Mutating a nanobody against Archease

The target was Archease from Planctomycetota, possibly a single domain of it: MYEMFEHTADLGIHVRAATLESLLVDAARGLTAVIATDPGRIEPTVEEHFAVAGADPAWLLLDWVAEVHAAFEVRRMLFRDFEVAVSESGLEATARGERYDPARHSLAHEVKAVTQHDLAVQPTADGWEARFIVDI

The starting nanobody, numbered sequentially rather than by an antibody scheme, was: EVQLQESGGGLVQAGGSLRLSCAASGSSSTFKYMGWYRQAPGKQREVVAVIYIGFAPYYVDSVKGRFTISRDNAKNTVYLQMNSLKPEDTAVYYCNVQDADNPYELEWGKGTLVTVSS

A model of the two together, with the target as the first chain:
Amino acid sequence: MYEMFEHTADLGIHVRAATLESLLVDAARGLTAVIATDPGRIEPTVEEHFAVAGADPAWLLLDWVAEVHAAFEVRRMLFRDFEVAVSESGLEATARGERYDPARHSLAHEVKAVTQHDLAVQPTADGWEARFIVDI
Amino acid sequence: EVQLQESGGGLVQAGGSLRLSCAASGSSSTFKYMGWYRQAPGKQREVVAVIYIGFAPYYVDSVKGRFTISRDNAKNTVYLQMNSLKPEDTAVYYCNVQDADNPYELEWGKGTLVTVSS
Repeated sequence: MYEMFEHTADLGIHVRAATLESLLVDAARGLTAVIATDPGRIEPTVEEHFAVAGADPAWLLLDWVAEVHAAFEVRRMLFRDFEVAVSESGLEATARGERYDPARHSLAHEVKAVTQHDLAVQPTADGWEARFIVDI
Repeated sequence: EVQLQESGGGLVQAGGSLRLSCAASGSSSTFKYMGWYRQAPGKQREVVAVIYIGFAPYYVDSVKGRFTISRDNAKNTVYLQMNSLKPEDTAVYYCNVQDADNPYELEWGKGTLVTVSS
């Protein structure tokens, strides 16, 4: 015997910025704010580098935020500061933060996945906008 | 400092064509992004077409199949070929660019008027 039930809450993140690089920075900040209740308490003392290949801005965003999510899930890194450079081959990023410390950092949501559901990235009147969904 | 010079606007009959040009100077060959936007009287500015390095061109749905964006990297110039023009295309057309020296800001032109008469 089996039964179906509601299991997952979804949370949407909407981002607007003047450039694609700023959009990608703010997408990572948005994901971090879902995970940690006060991103301002993250000290930017450790630097990590990321590279994501791709030629489609929506898939580039998805893979980028998935890397930031994995850094927390696998290595317990929380980031505060981000720099992103986009090129023909994809993006390279530098993130600055610290290892999660339960004495100093409060967690908000467990992010189970960054999904492709309703994923969108497009130019707007004032720059770029994006939307992505996380399972919490 | 980037300077933008738009040209090619004017009055045209419905069904006609225009080609807009925007030359960027002050920073050679480092523009990741070049685009065309428009603002009709009493409306918000909207994107028309964008070229971002490494990506396929983007077009707003209302111009797909009629407008073509292209760029000439040697001249740092972006073009908008506008065919099958409609009165609804009447607007001031602005170009913009992203200078690699200011990766978080766009530089905007002053605009060129396109008027499509019925």

None of these binders was made or tested, so all structures and binding effects are predictions.

Per the model, Y52R probably lowered affinity. In CDR2, Y52 had rested against target L20, V86 and W128 and hydrogen bonded to target E21. With arginine, the binder could not be placed reliably, which suggests that a flexible, charged side chain suited this largely hydrophobic patch poorly.

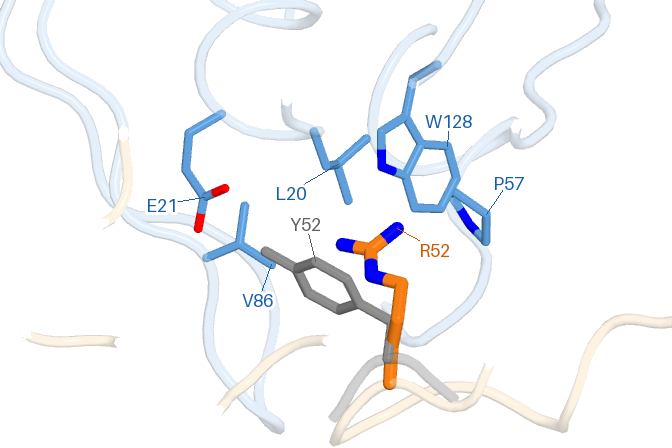
Y52R laid onto the parent's pose near target L20, E21, P57, V86 and W128, with the old side chain gray, the new one orange and target residues blue. The close-ups each come from a single predicted structure, whose polar contacts are dashed; the text goes by what most predictions agree on, which may be fewer bonds.

Y58P made for a worse predicted binder. Y58, also in CDR2, had leaned on target P123, and the variant had no dependable binding mode. Aromatic rings stack well on proline, so losing the ring may have hurt, as may a proline's constraint on the binder backbone.

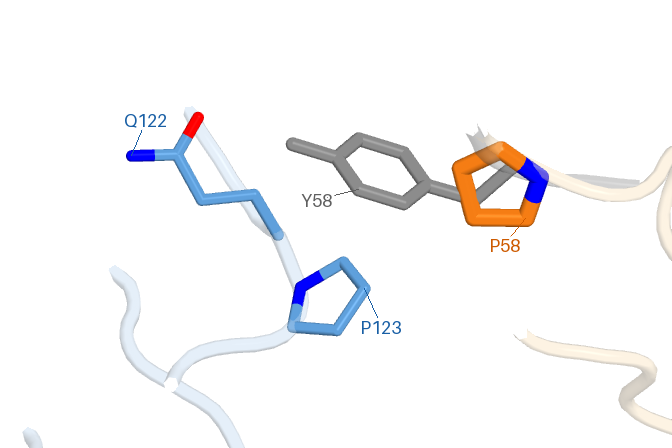
Y58P beside target Q122 and P123.

In this binder, F55P+Y58S reduced predicted binding. F55 in CDR2 had covered target L20, A55, D56 and P57, while Y58 met target P123. With both rings gone the docking became uncertain, and the cost could not be assigned to either mutation alone.

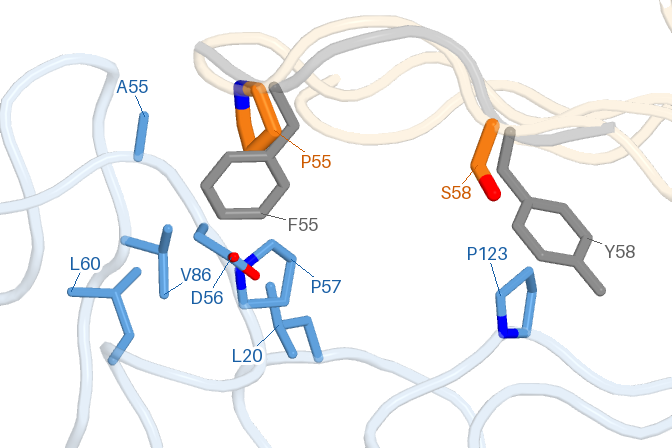
F55P+Y58S with target L20, A55, D56, P57, L60, V86 and P123.

The T30K+Y58W variant was a keeper, predicted to bind better, and became the parent sequence. Position 30 in CDR1 had no lasting target contact before or after. W58 lay against target P123 as tyrosine had. Its broader ring may have covered the proline better, but neither mutation was tried separately.

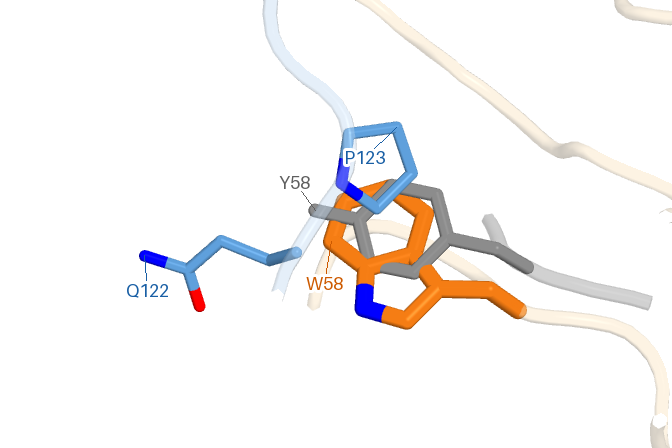
Y58W beside target Q122 and P123.

Following Y52M+F55I, the binder was expected to bind far less tightly. In the parent sequence, Y52 met target L20, E21, V86 and W128, and F55 met target L20, A55, P57 and L60. The variant gave no trustworthy complex. Both replacements were hydrophobic, so ring shape probably mattered at one or both sites.

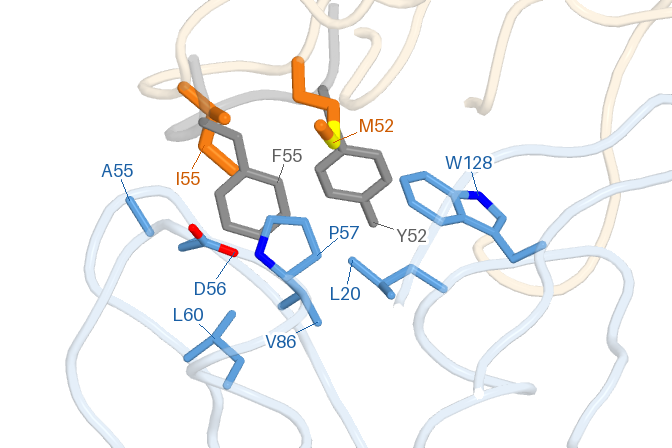
Y52M+F55I among target L20, A55, D56, P57, L60, V86 and W128.

D99E seemed favorable to predicted binding and joined the parent sequence. Neither aspartate nor the longer glutamate at this CDR3 position touched the target consistently. Elsewhere, framework R45 regained a salt bridge to target D126 seen in the starting design, though local contacts did not explain how.

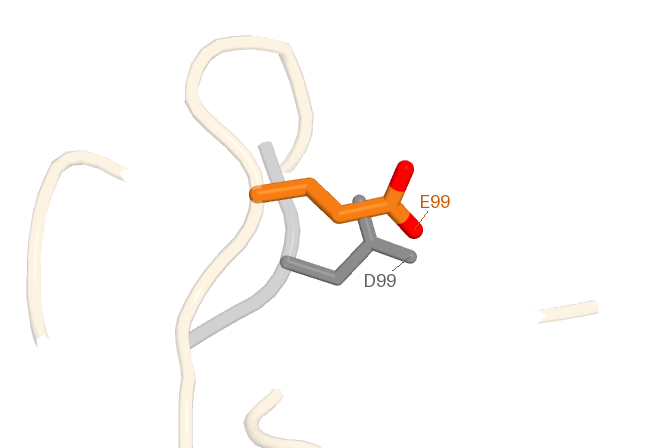
D99E, with no target residue close enough to draw.

Per the model, Y52L probably lowered affinity. Leucine only grazed target L20, giving up the tyrosine's contacts with target V86 and W128 and its hydrogen bond to E21. Binder F55 also traded target L20 for V86. Leucine was presumably too short to span the patch.

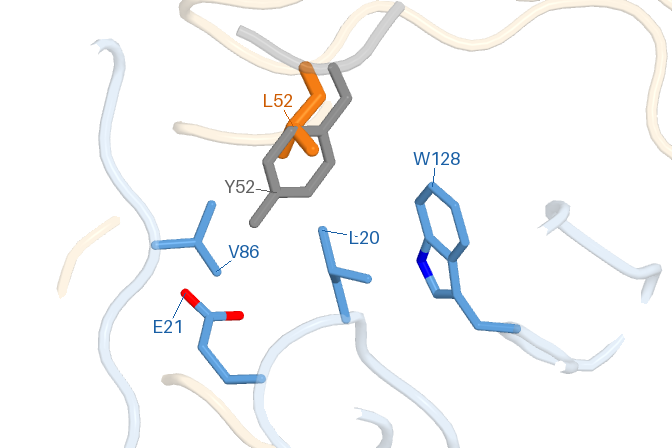
Y52L with target L20, E21, V86 and W128.

Against the target, Y52F+G54S made for a worse modelled binder. F52 kept the ring contacts with target L20, V86 and W128 but had no hydroxyl for E21. In CDR2, G54 had brushed target A55 and E88, whereas S54 brushed only E88. Binder I53 picked up target S87, and F55 lost target L20. The missing hydroxyl, the loss of glycine's flexibility or both could have been responsible.

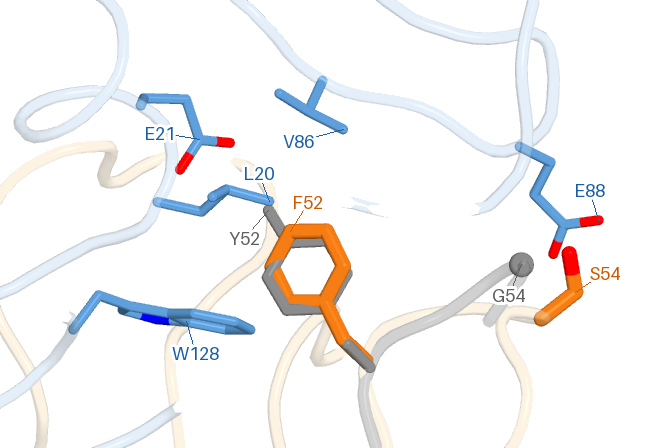
Y52F+G54S near target L20, E21, V86, E88 and W128.

S28I+Y52S sharply reduced computed binding. S28 in CDR1 had made no persistent target contact, while Y52S removed the ring lying against target L20, V86 and W128. No reliable docking remained. The lost ring was the likelier cause, although S28I was not isolated.

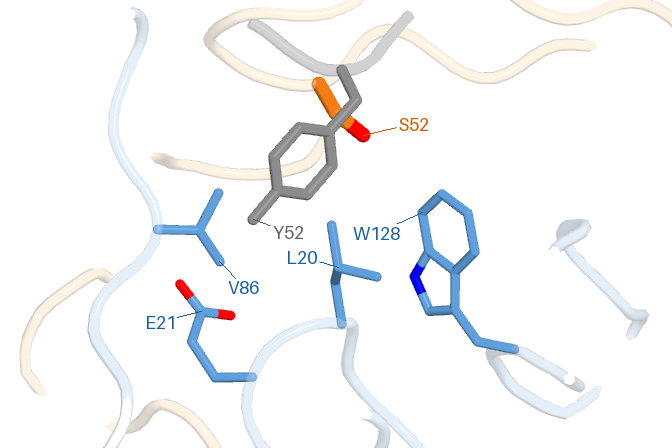
Y52S with target L20, E21, V86 and W128.

The F55G variant was one to drop, with far worse predicted binding. Glycine left no side chain to cover target L20, A55, D56 and P57, and the binder's placement became uncertain. The phenyl ring probably served as a hydrophobic anchor.

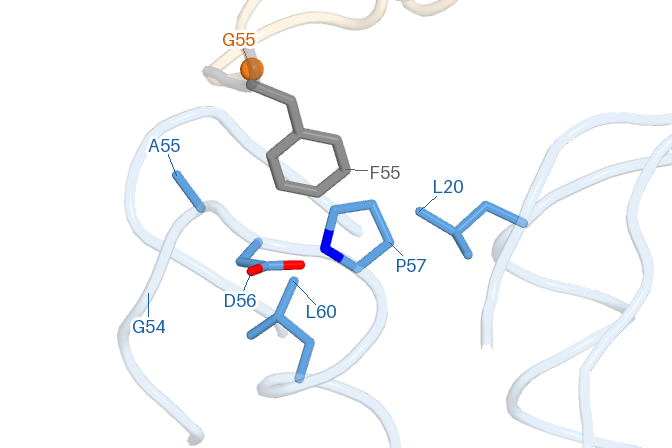
F55G near target L20, G54, A55, D56, P57 and L60.

Following V50I, the binder was expected to bind much less tightly. This CDR2 residue kept its contact with target P123 and reached target W128, while binder Y33 lost W128. In CDR3, Y104 gained contact with target E21 and S22, and L106 with target T19. The extra methyl group may have crowded the interface, but the contacts did not readily explain so large a loss.

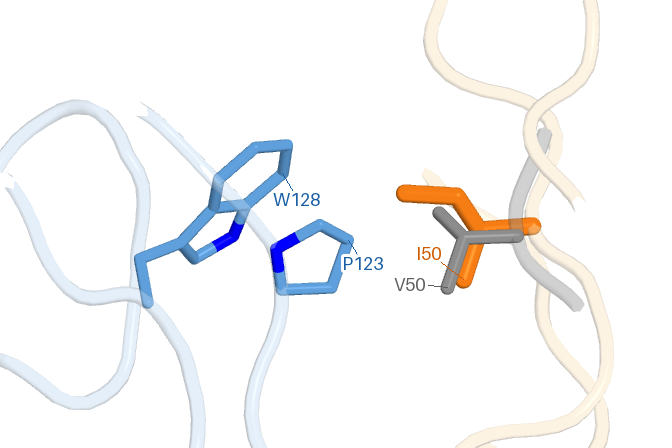
V50I with target P123 and W128.

Placed in the parent sequence, Y52E+P103A seemed strongly unfavorable to modelled binding. P103 in CDR3 had touched target E21 and made a backbone hydrogen bond to target T19, while Y52 covered target L20, V86 and W128. No convincing complex emerged. Glutamate may have suited that patch poorly and alanine may have loosened CDR3, but this variant could not separate the two.

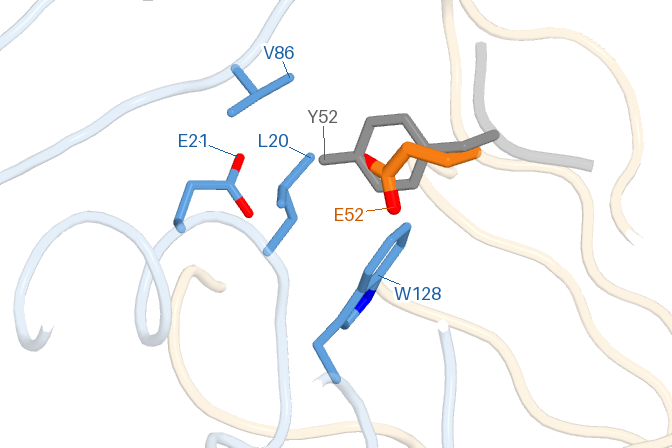
Y52E near target L20, E21, V86 and W128.

Per the model, W58F probably left affinity about the same, so W58 stayed. Tryptophan had touched target Q122 and P123 in this parent sequence, and phenylalanine kept only P123. A ring against the proline was apparently enough, with the Q122 contact adding little.

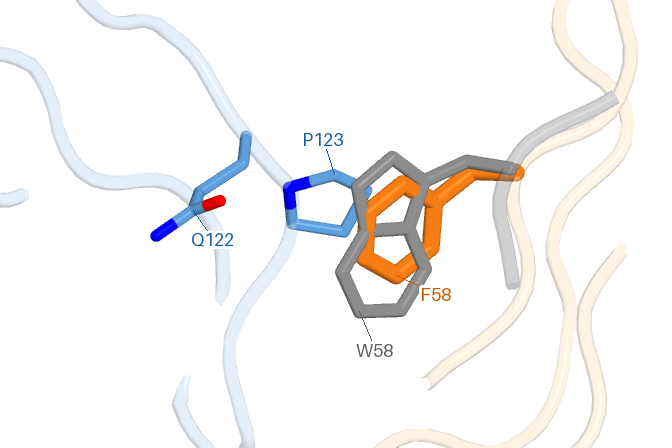
W58F beside target Q122 and P123.

K32L made for a far worse predicted binder. K32 in CDR1 had formed a salt bridge with target E21 and a hydrogen bond to the backbone of target V86. Leucine could form neither and only skimmed those residues, which pointed to the charged amino group as the important part.

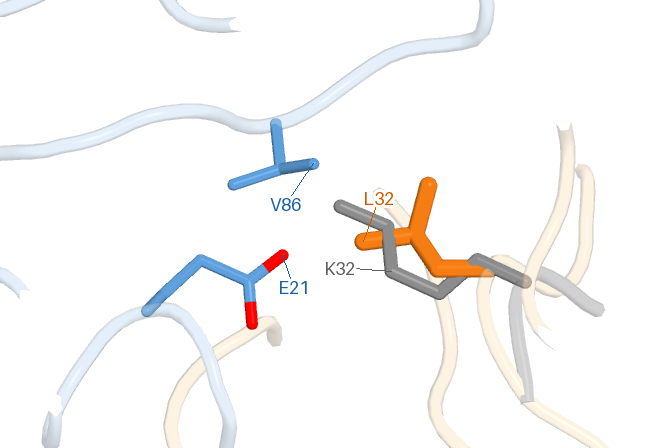
K32L with target E21 and V86.

In this binder, Y52E alone greatly reduced predicted binding, so a large loss did not require P103A. The binder again lacked a dependable placement. Glutamate presumably failed to replace the ring against target L20, V86 and W128, and may have been repelled by target E21.

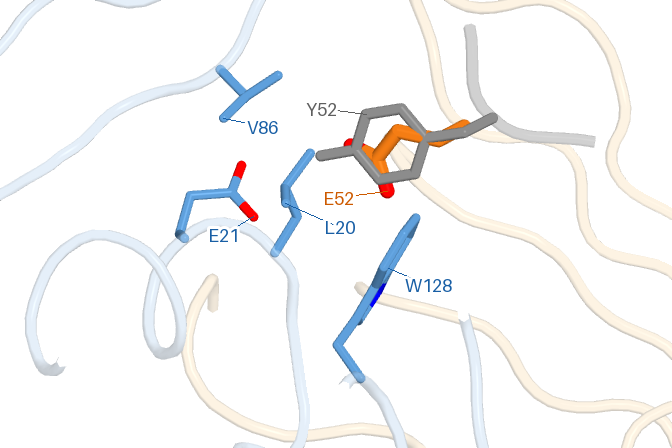
Y52E among target L20, E21, V86 and W128.

The F55I+Y104S variant was dropped, being predicted to bind far worse. I55 kept target A55 and P57 and reached V86, but lost L20 and D56. Y104 had lightly touched target A18, T19 and S22, while serine held no stable contact. The binder also lost the R45 salt bridge to target D126, plus the Q98 hydrogen bond and P103 contact with target E21. Poorer coverage by the branched isoleucine was plausible, though Y104S may have contributed.

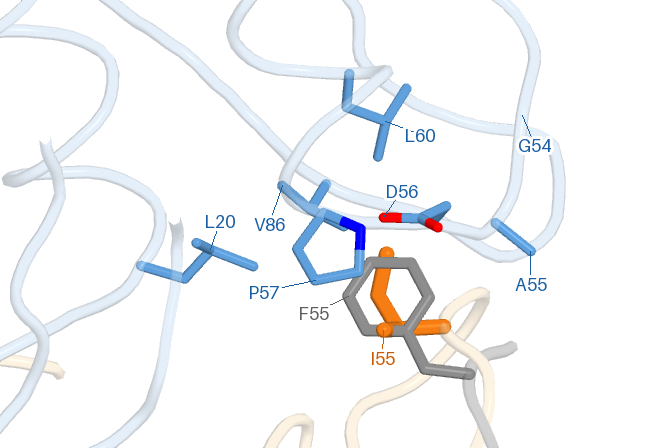
F55I near target L20, G54, A55, D56, P57, L60 and V86.

Following F55S, the binder was expected to bind far less tightly. Serine made only glancing contact with target A55 and P57 and no longer reached L20 or D56. Like glycine, it appeared too small to stand in for the ring.

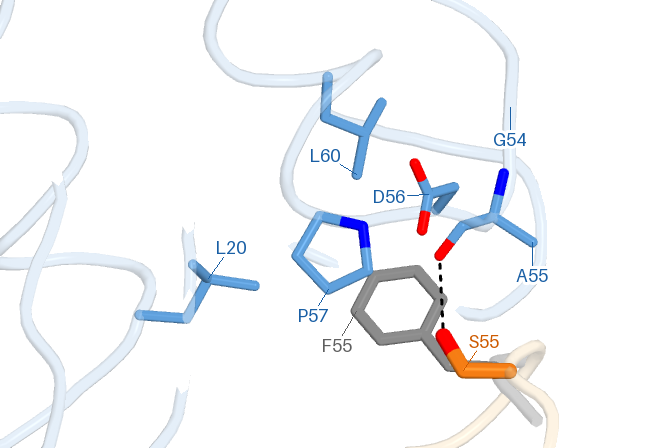
F55S with target L20, G54, A55, D56, P57 and L60.

Y33Q seemed strongly favorable to predicted binding and entered the parent sequence. Y33 in CDR1 had rested against target W128, and glutamine kept that contact while adding a hydrogen bond to it. Binder I53 gained target S87, although Y37 lost its hydrogen bond to the target T124 backbone and Y52 lost its own to target E21. The slimmer amide may have been a better partner for the tryptophan, and the lost bonds were evidently dispensable here.

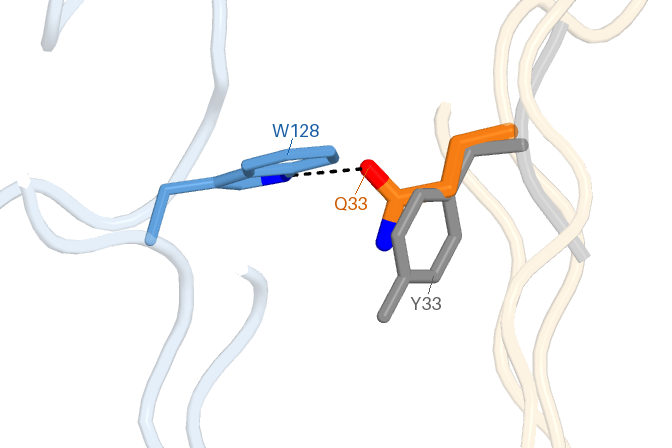
Y33Q beside target W128.

The best design carried T30K+Y33Q+Y58W+D99E, had a confidently modelled interface and was predicted to bind far better than the start: EVQLQESGGGLVQAGGSLRLSCAASGSSSKFKQMGWYRQAPGKQREVVAVIYIGFAPWYVDSVKGRFTISRDNAKNTVYLQMNSLKPEDTAVYYCNVQEADNPYELEWGKGTLVTVSS

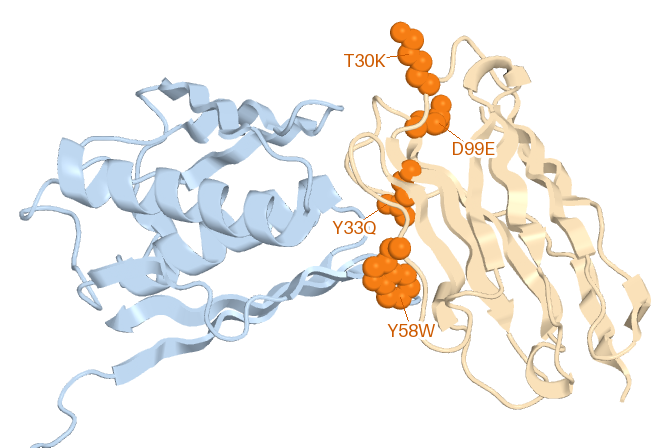
The whole final complex, with the target pale blue, the binder pale orange and side chains that differ from the start as orange spheres.

For this target, the predictions favored aromatic rings in CDR2: tyrosine at 52 against target L20 and V86, phenylalanine at 55 across target L20, A55, D56, P57 and L60, and tryptophan or phenylalanine at 58 on target P123. In CDR1 they favored specific polar partners, namely lysine at 32 for target E21 and the V86 backbone, and glutamine at 33 for target W128. Around that core, binder R45 paired with target D126, and Q98 and P103 engaged the target's T19 to S22 stretch. Glutamate was preferred to aspartate at binder position 99 despite having no steady contact, while any benefit from K30 remained unresolved. The changes to avoid, going by the predictions, were trading those rings for small, aliphatic or charged side chains, replacing the lysine at 32 with leucine, and enlarging V50 to isoleucine.